The target is a bacterial GIY-YIG domain-containing protein.

Target sequence: MIRLGSLAGYAFSGPRLLAGWAPPAEPGVYAILYKPEPERERYAVVYVGHADDLTAEGLPLRHPRAHCWTQRAGGKWRLHVATLSIPGGTRGHREMVAEELISMYTPHCNAERYDGSWREEWIL

Starting minibinder sequence: RRPRPVSEAEGFRIFAWLTREGATTASEITRAILAAPFLRSPAERLDALHFVFRELGLPYRFQ

Here is the predicted structure of the unmutated complex.
């Protein structure tokens, strides 16, 4: 379990190694992560997405942004995934959560931008 | 001494196992690889350990 967001945050399931992960056939919010320092349990958020069906996103590595994730992490094997199920939640709820996390972490691969500074400020 | 290269297909099989076992830390990864039923010899286990630790950027002492 990893908490993402403000102090109250959201309790995400994971992180898990992405390359071997099979997405479940369910709605969810997902965060793509990596460890900037491989020996430490500190994760940087590289992408946040949401789906009505997690199997429809091209996860793990056929996702449209997977090349961006891989470049940022230094290799596809270094990627991790964490998911949030909102039981009874709607697409609107998942969108709001994803937008909150994107706003907070400014993940490199959600934007065209190249600002890596948020990794060091938001990892812990 | 002679870790054999792990193919991409074998890499995905190893990582699918690690994900199923929930292994993320160095000690969890080591335990999961040593328990993997499709790795049938000590040599195969050592090749897999070398591959995973190298790809994850973790220090390893299996040589």
């Amino acid at each position: 379990m990893i908490r993402l967001g403000s102090l109250a945050g959201y309790a995400f399931s994971g992180p898990r190694l992405l390359a071997g992960w099979a997405p479940p056939a369910e709605p969810g919010v997902y965060a793509i992560l990596y460890k900037p320092e491989p020996e430490r349990e500190r994760y940087a958020v590289v992408y946040v997405g949401h789906a009505d069906d997690l199997t429809a996103e091209g996860l793990p590595l056929r996702h449209p942004r997977a090349h961006c994730w891989t470049q940022r992490a230094g290799g596809k094997w270094r990627l991790h995934v964490a998911t949030l199920s909102i039981p009874g939640g709607t697409r609107g709820h998942r969108e709001m959560v994803a937008e909150e996390l994107i706003s907070m972490y400014t993940p490199h691969c959600n934007a065209e931008r190249y600002d890596g500074s948020w990794r060091e400020e938001w990892i812990l | 001494r002679r870790p054999r290269p792990v193919s991409e297909a074998e890499g995905f099989r190893i990582f699918a196992w690690l994900t199923r076992e929930g292994a993320t830390t160095a000690s969890e990864i080591t335990r999961a690889i040593l328990a993997a039923p499709f790795l049938r010899s000590p040599a195969e286990r050592l090749d897999a350990l070398h591959f995973v630790f190298r790809e994850l950027g973790l220090p390893y002492r299996f040589q």

All structures and binding outcomes here are computed predictions, not measurements.

Round 1 makes the substitution F15L in the binder's first helix, where the phenylalanine lies against target residues L17, A19 and W77. The mutant is predicted to be strongly affinity-reducing. It cannot be placed reliably on the target, perhaps because leucine lacks the broad, flat ring needed to cover this patch. The starting design remains the parent sequence.

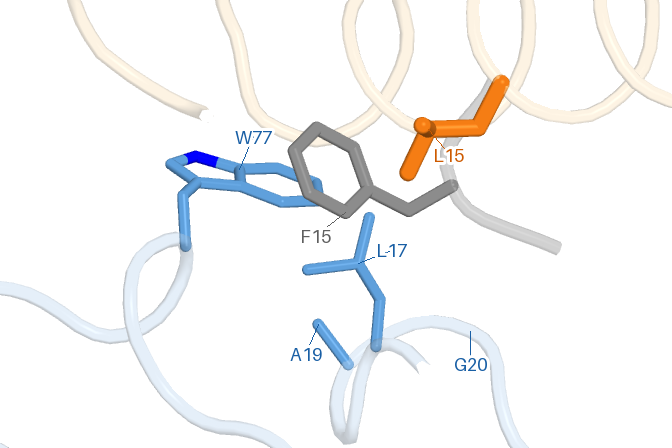
F15L is shown with the old side chain in gray, the new one in orange and target residues L17, A19, G20 and W77 in blue. Dashes in these pictures mark polar contacts in a single prediction; some don't hold up in repeat predictions, and the text doesn't count them.

Round 2 tries L56Q in the binder's third helix, where leucine only grazes target L17, P38, W77 and R78. The variant is predicted to be a much stronger binder than the parent sequence. Glutamine hydrogen-bonds to the backbone of target W77, probably satisfying a polar group that leucine could not. Elsewhere, binder E8 adds packing against target K76, and the backbone of binder T19 bonds to target R16. L56Q is carried forward.

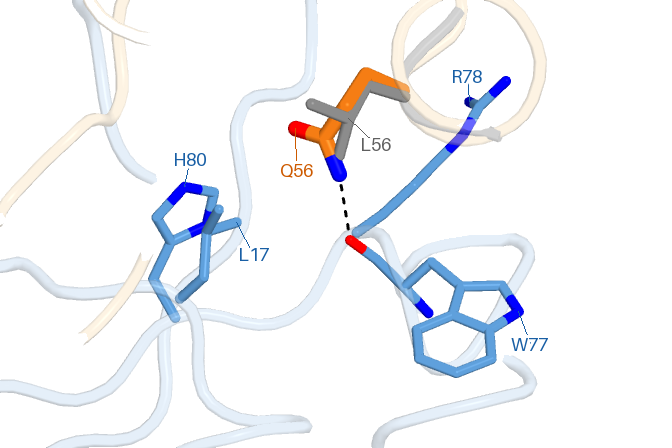
L56Q is shown with target L17, W77, R78 and H80.

Round 3 introduces F51A in the third helix, whose phenylalanine rests on target W77. Modeling suggests that the binder loses a great deal of affinity. Alanine makes no lasting target contact, and binder E8 and F15 lose their packing against target K76 and A19, respectively. The ring may both cover the tryptophan and help position the first helix.

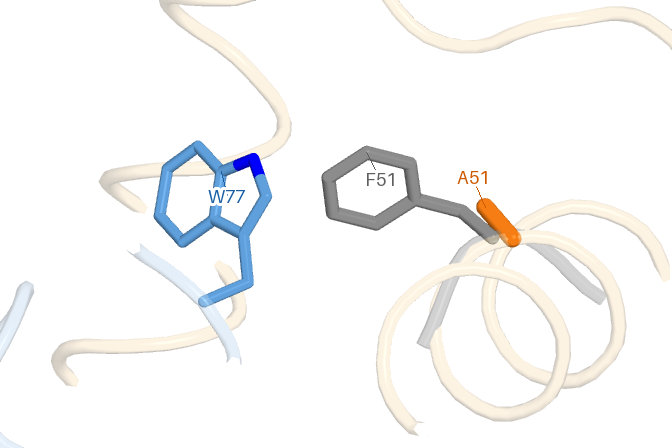
F51A is shown beside target W77.

Round 4 makes E55I, also in the third helix. The glutamate lies against target W77, and its backbone hydrogen-bonds to target R78. The variant is computed to be a far worse binder than the parent sequence. Isoleucine keeps the tryptophan contact without the hydrogen bond, though that loss need not be the cause. A hydrophobic, beta-branched side chain may simply fit this helical position poorly.

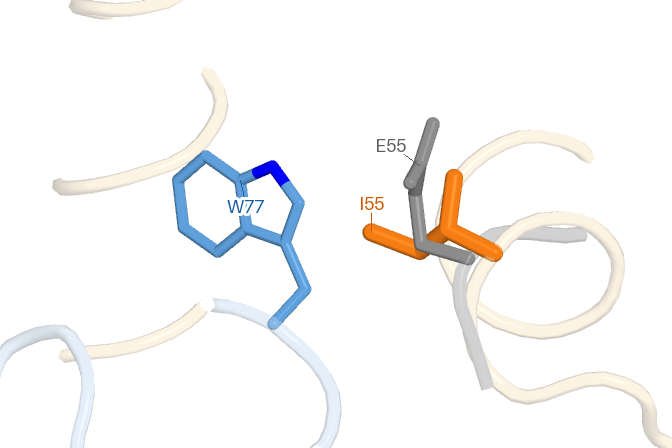
E55I is shown beside target W77.

Round 5 tests L58S in the loop after the third helix, where leucine contacts target P38 and E39. Swapped into the parent sequence, serine severely impairs predicted binding. No dependable bound arrangement emerges. Serine is probably too small and polar to replace leucine against the proline ring and the glutamate's carbon chain.

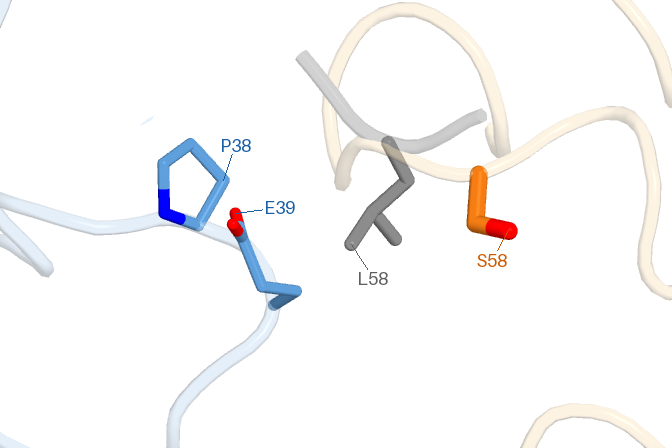
L58S is shown with target P38 and E39.

Round 6 makes Q56D, replacing the binder glutamine that bonds to the backbone of target W77. The modeled complex appears far less stable than that of the parent sequence, and the binder's placement becomes uncertain. Aspartate is shorter, negatively charged and unable to donate a side-chain hydrogen bond, any of which could matter here.

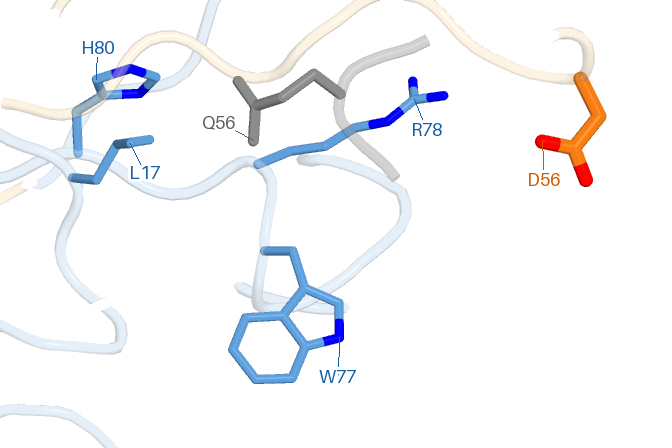
Q56D is laid onto the earlier design's pose, with target L17, W77, R78 and H80.

Round 7 introduces F12D in the first helix, where the ring nestles among target A19, L61, K76 and W77. The prediction classes this mutant as strongly affinity-reducing. It has no well-defined position on the target, plausibly because burying a charge among these nonpolar surfaces is costly.

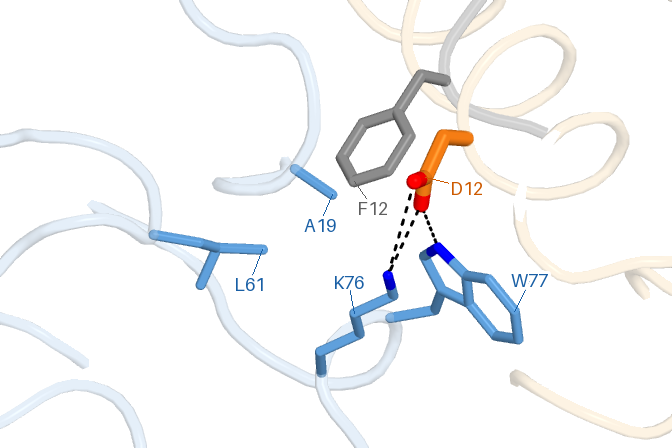
F12D is shown with target A19, L61, K76 and W77.

Round 8 repeats F15L, now alongside binder Q56, with the phenylalanine still touching target L17, A19 and W77. The variant is predicted to be a much weaker binder than the parent sequence. Again it cannot be placed reliably, suggesting that the glutamine does not compensate for losing this ring.

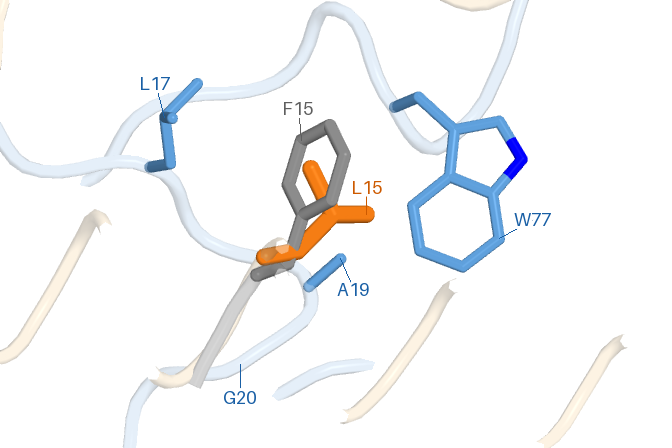
F15L is laid onto the earlier design's pose, with target L17, A19, G20 and W77.

Round 9 tries F12T, replacing the binder ring that meets target A19, L61, K76 and W77. Modeling suggests a large loss of affinity and yields no trustworthy complex. Threonine is uncharged, so charge alone cannot explain this position's sensitivity. Lost nonpolar bulk is the likelier common cause.

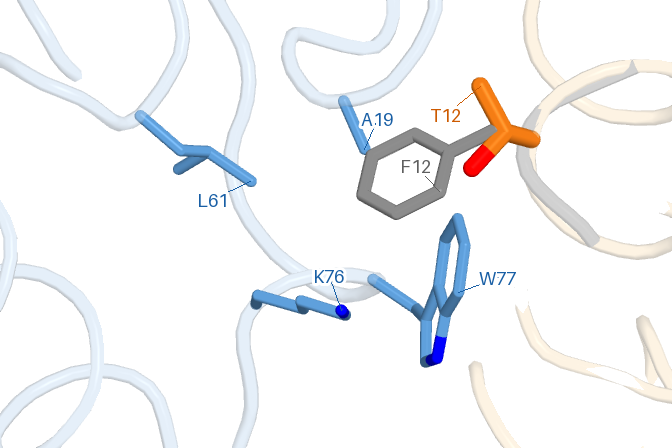
F12T is shown with target A19, L61, K76 and W77.

Round 10 makes T25S in the loop after the binder's first helix, where threonine touches target E41. The variant is predicted to be a better binder than the parent sequence. Serine keeps that contact, and neighboring binder T24 gains hydrogen bonds to target E41 and Y43, although binder E8 loses its packing against target K76. Removing a methyl group may let the loop settle into better bonding geometry. T25S joins L56Q in the parent sequence.

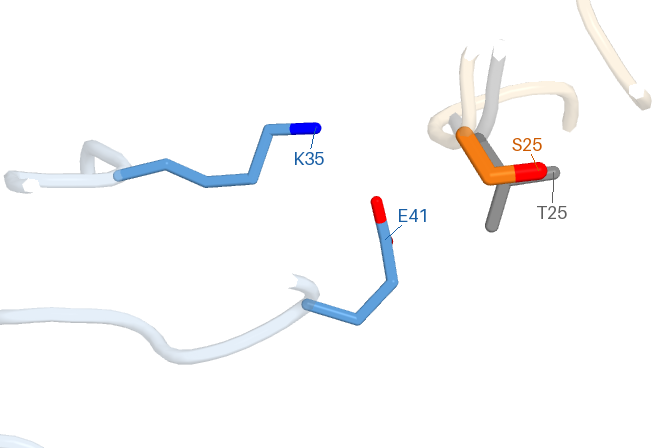
T25S is shown with target K35 and E41.

Round 11 tests F12M at the binder position surrounded by target A19, L61, K76 and W77. The substitution greatly impairs predicted binding. Methionine reaches target A19 and W77 but not L61 or K76, and binder F15 also loses target A19. Hydrophobicity alone seems insufficient, and the site probably needs the ring's breadth and rigidity.

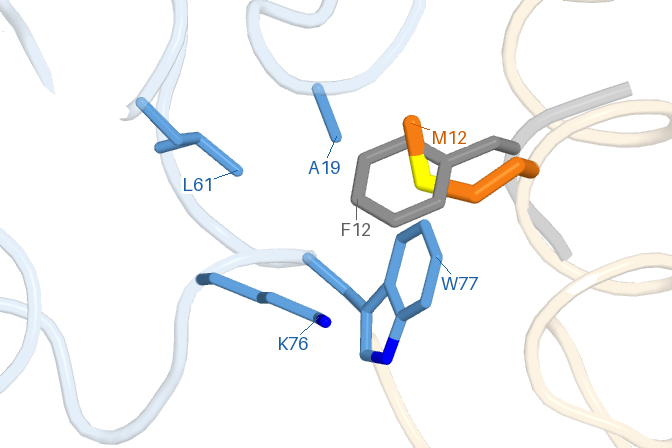
F12M is shown with target A19, L61, K76 and W77.

Round 12 introduces F51S, replacing the third-helix ring that rests on target W77. The computed complex appears much less stable than that of the parent sequence. Serine has no persistent target contact, and binder F15 loses target A19, just as with F51A. This supports the idea that binder F51 also braces its neighbors.

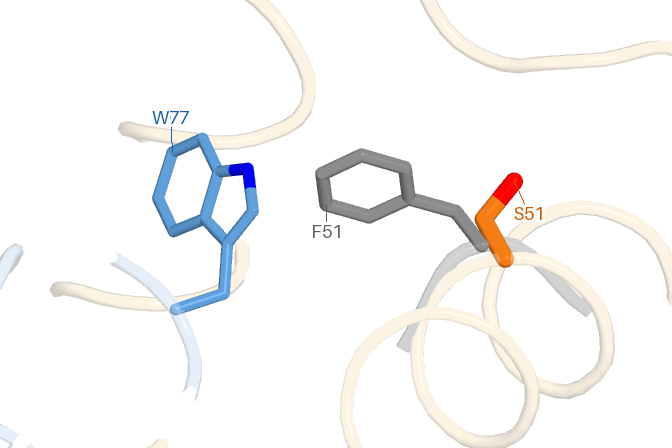
F51S is shown beside target W77.

Round 13 makes E21I at the end of the first helix, where glutamate has no consistent contact with the target. The mutant is predicted to be roughly affinity-neutral. Isoleucine only brushes target R16, while binder T19 loses packing against target R16 and G20. The position seems peripheral, and the parent sequence keeps E21.

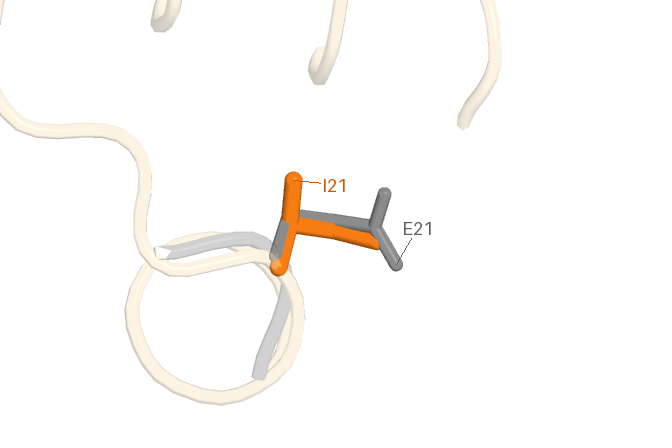
E21I is shown with no target residue close enough to be drawn.

Round 14 tries T19S in the first helix. Threonine touches target R16, G20 and W21 and hydrogen-bonds to the backbone of target L17. The variant is predicted to be a stronger binder than the parent sequence. Serine retains the bond to target L17 and the contact with target W21, and the backbones of binder S19 and R20 bond to target R16. The smaller side chain may let the helix approach this target loop while preserving the hydroxyl. T19S is carried forward.

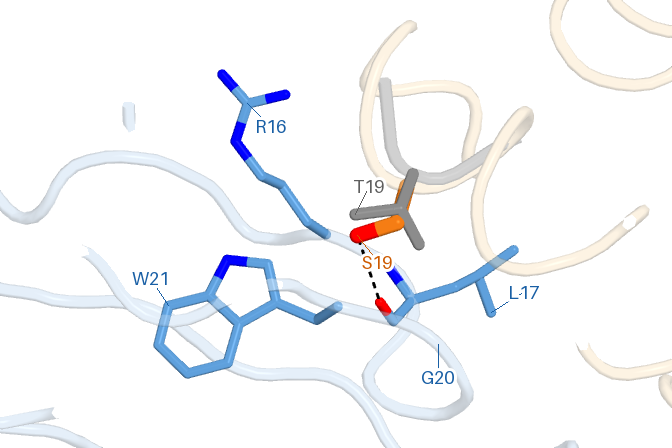
T19S is shown with target R16, L17, G20 and W21.

Round 15 makes E55R, reversing the charge of the binder residue that lies against target W77 and bonds through its backbone to target R78. Modeling suggests that the binder retains about the same affinity. Like isoleucine, arginine keeps the tryptophan contact and loses the bond, so these contacts do not explain their different outcomes. A long, flexible, helix-friendly side chain may be what counts. Binder E28 also no longer sits near the like-charged target E41. The parent sequence keeps E55.

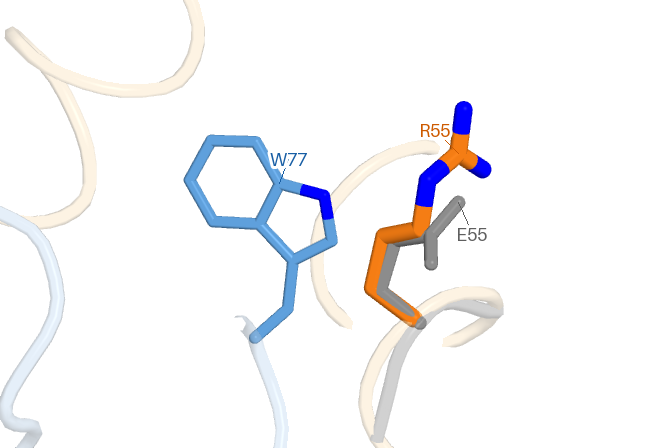
E55R is shown beside target W77.

Round 16 tests R20E in the first helix, where the arginine's backbone hydrogen-bonds to target R16. The variant is predicted to be about as good a binder as the parent sequence. Glutamate makes the same bond, probably because a main-chain interaction depends little on the side chain. The substitution is not retained.

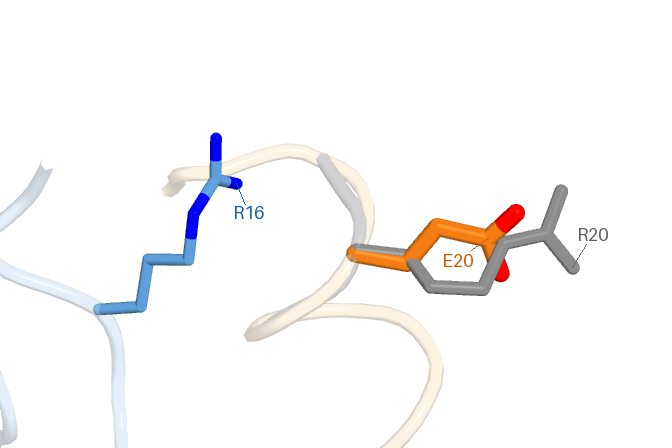
R20E is shown beside target R16.

Round 17 introduces Q56Y at the binder glutamine bonded to the backbone of target W77. The change leaves predicted binding essentially unaltered. Tyrosine gives up that bond, lies against target L17, K35, R78 and H80, and hydrogen-bonds to target K35 and H80. Meanwhile, binder T24 loses target H80, and binder S25 and the like-charged E28 both lose their proximity to target E41. Gains and losses may cancel, and the parent sequence keeps Q56.

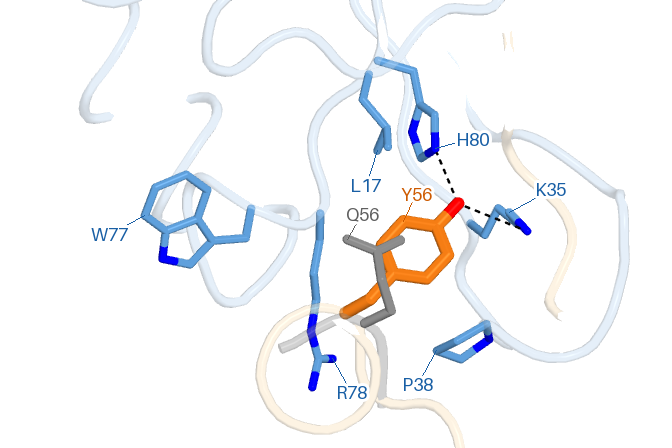
Q56Y is shown with target L17, K35, P38, W77, R78 and H80.

Round 18 makes T24P in the loop after the first helix. Threonine hydrogen-bonds to target E41 and Y43, touches target H80 and bonds through its backbone to target K35. The modeled complex appears less stable than that of the parent sequence. Proline trades all of these for contact with target L17. Binder G22 gains a backbone bond to that leucine and binder E8 regains packing against target K76, but binder S19, R20 and S25 lose contacts with target W21, R16 and E41, respectively. Proline lacks a hydroxyl and probably reshapes the loop, and it is not retained.

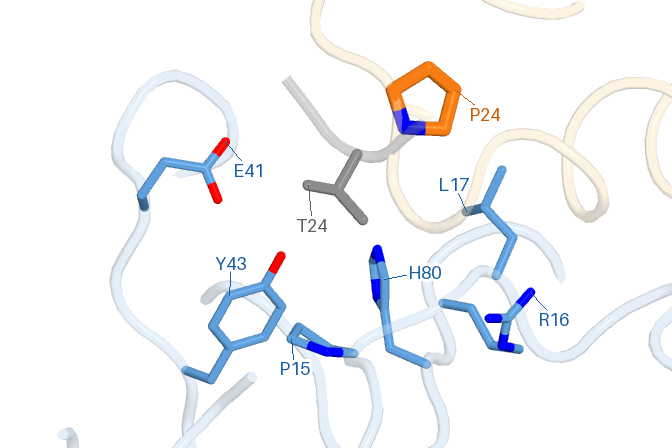
T24P is shown with target P15, R16, L17, E41, Y43 and H80.

The best design overall is T19S/T25S/L56Q, predicted to bind far better than the starting design.

Final sequence: RRPRPVSEAEGFRIFAWLSREGATSASEITRAILAAPFLRSPAERLDALHFVFREQGLPYRFQ

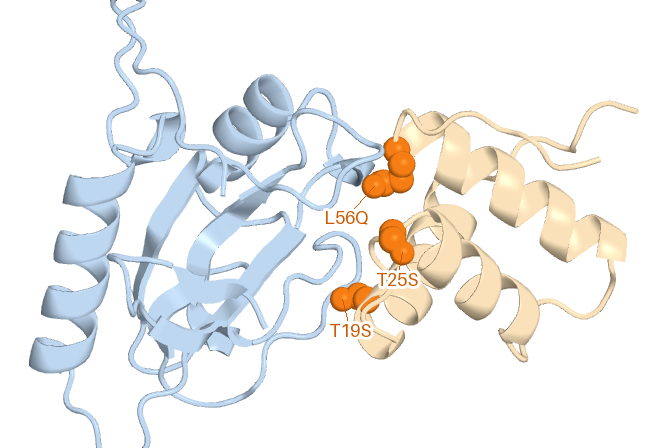
The whole final complex is shown with the target in pale blue, the binder in pale orange and the side chains that differ from the start as orange spheres.

The predictions favor a binder that surrounds target W77 and the neighboring nonpolar surface with aromatic rings at binder positions 12, 15 and 51, and keeps a leucine at 58 against target P38 and E39. At binder position 56, they favor a neutral hydrogen-bond donor with enough reach, such as glutamine or tyrosine, over leucine or aspartate. Binder position 55 accepts a long, flexible side chain of either charge.

Along the target's loops, the predictions favor serine over threonine at binder positions 19 and 25, with threonine at 24 bonding to target E41 and Y43. Binder positions 20 and 21 tolerate the substitutions tried. The changes predicted to be worth avoiding in the binder are smaller or nonaromatic replacements for the interface phenylalanines, a small polar residue at 58, isoleucine at 55 and proline at 24.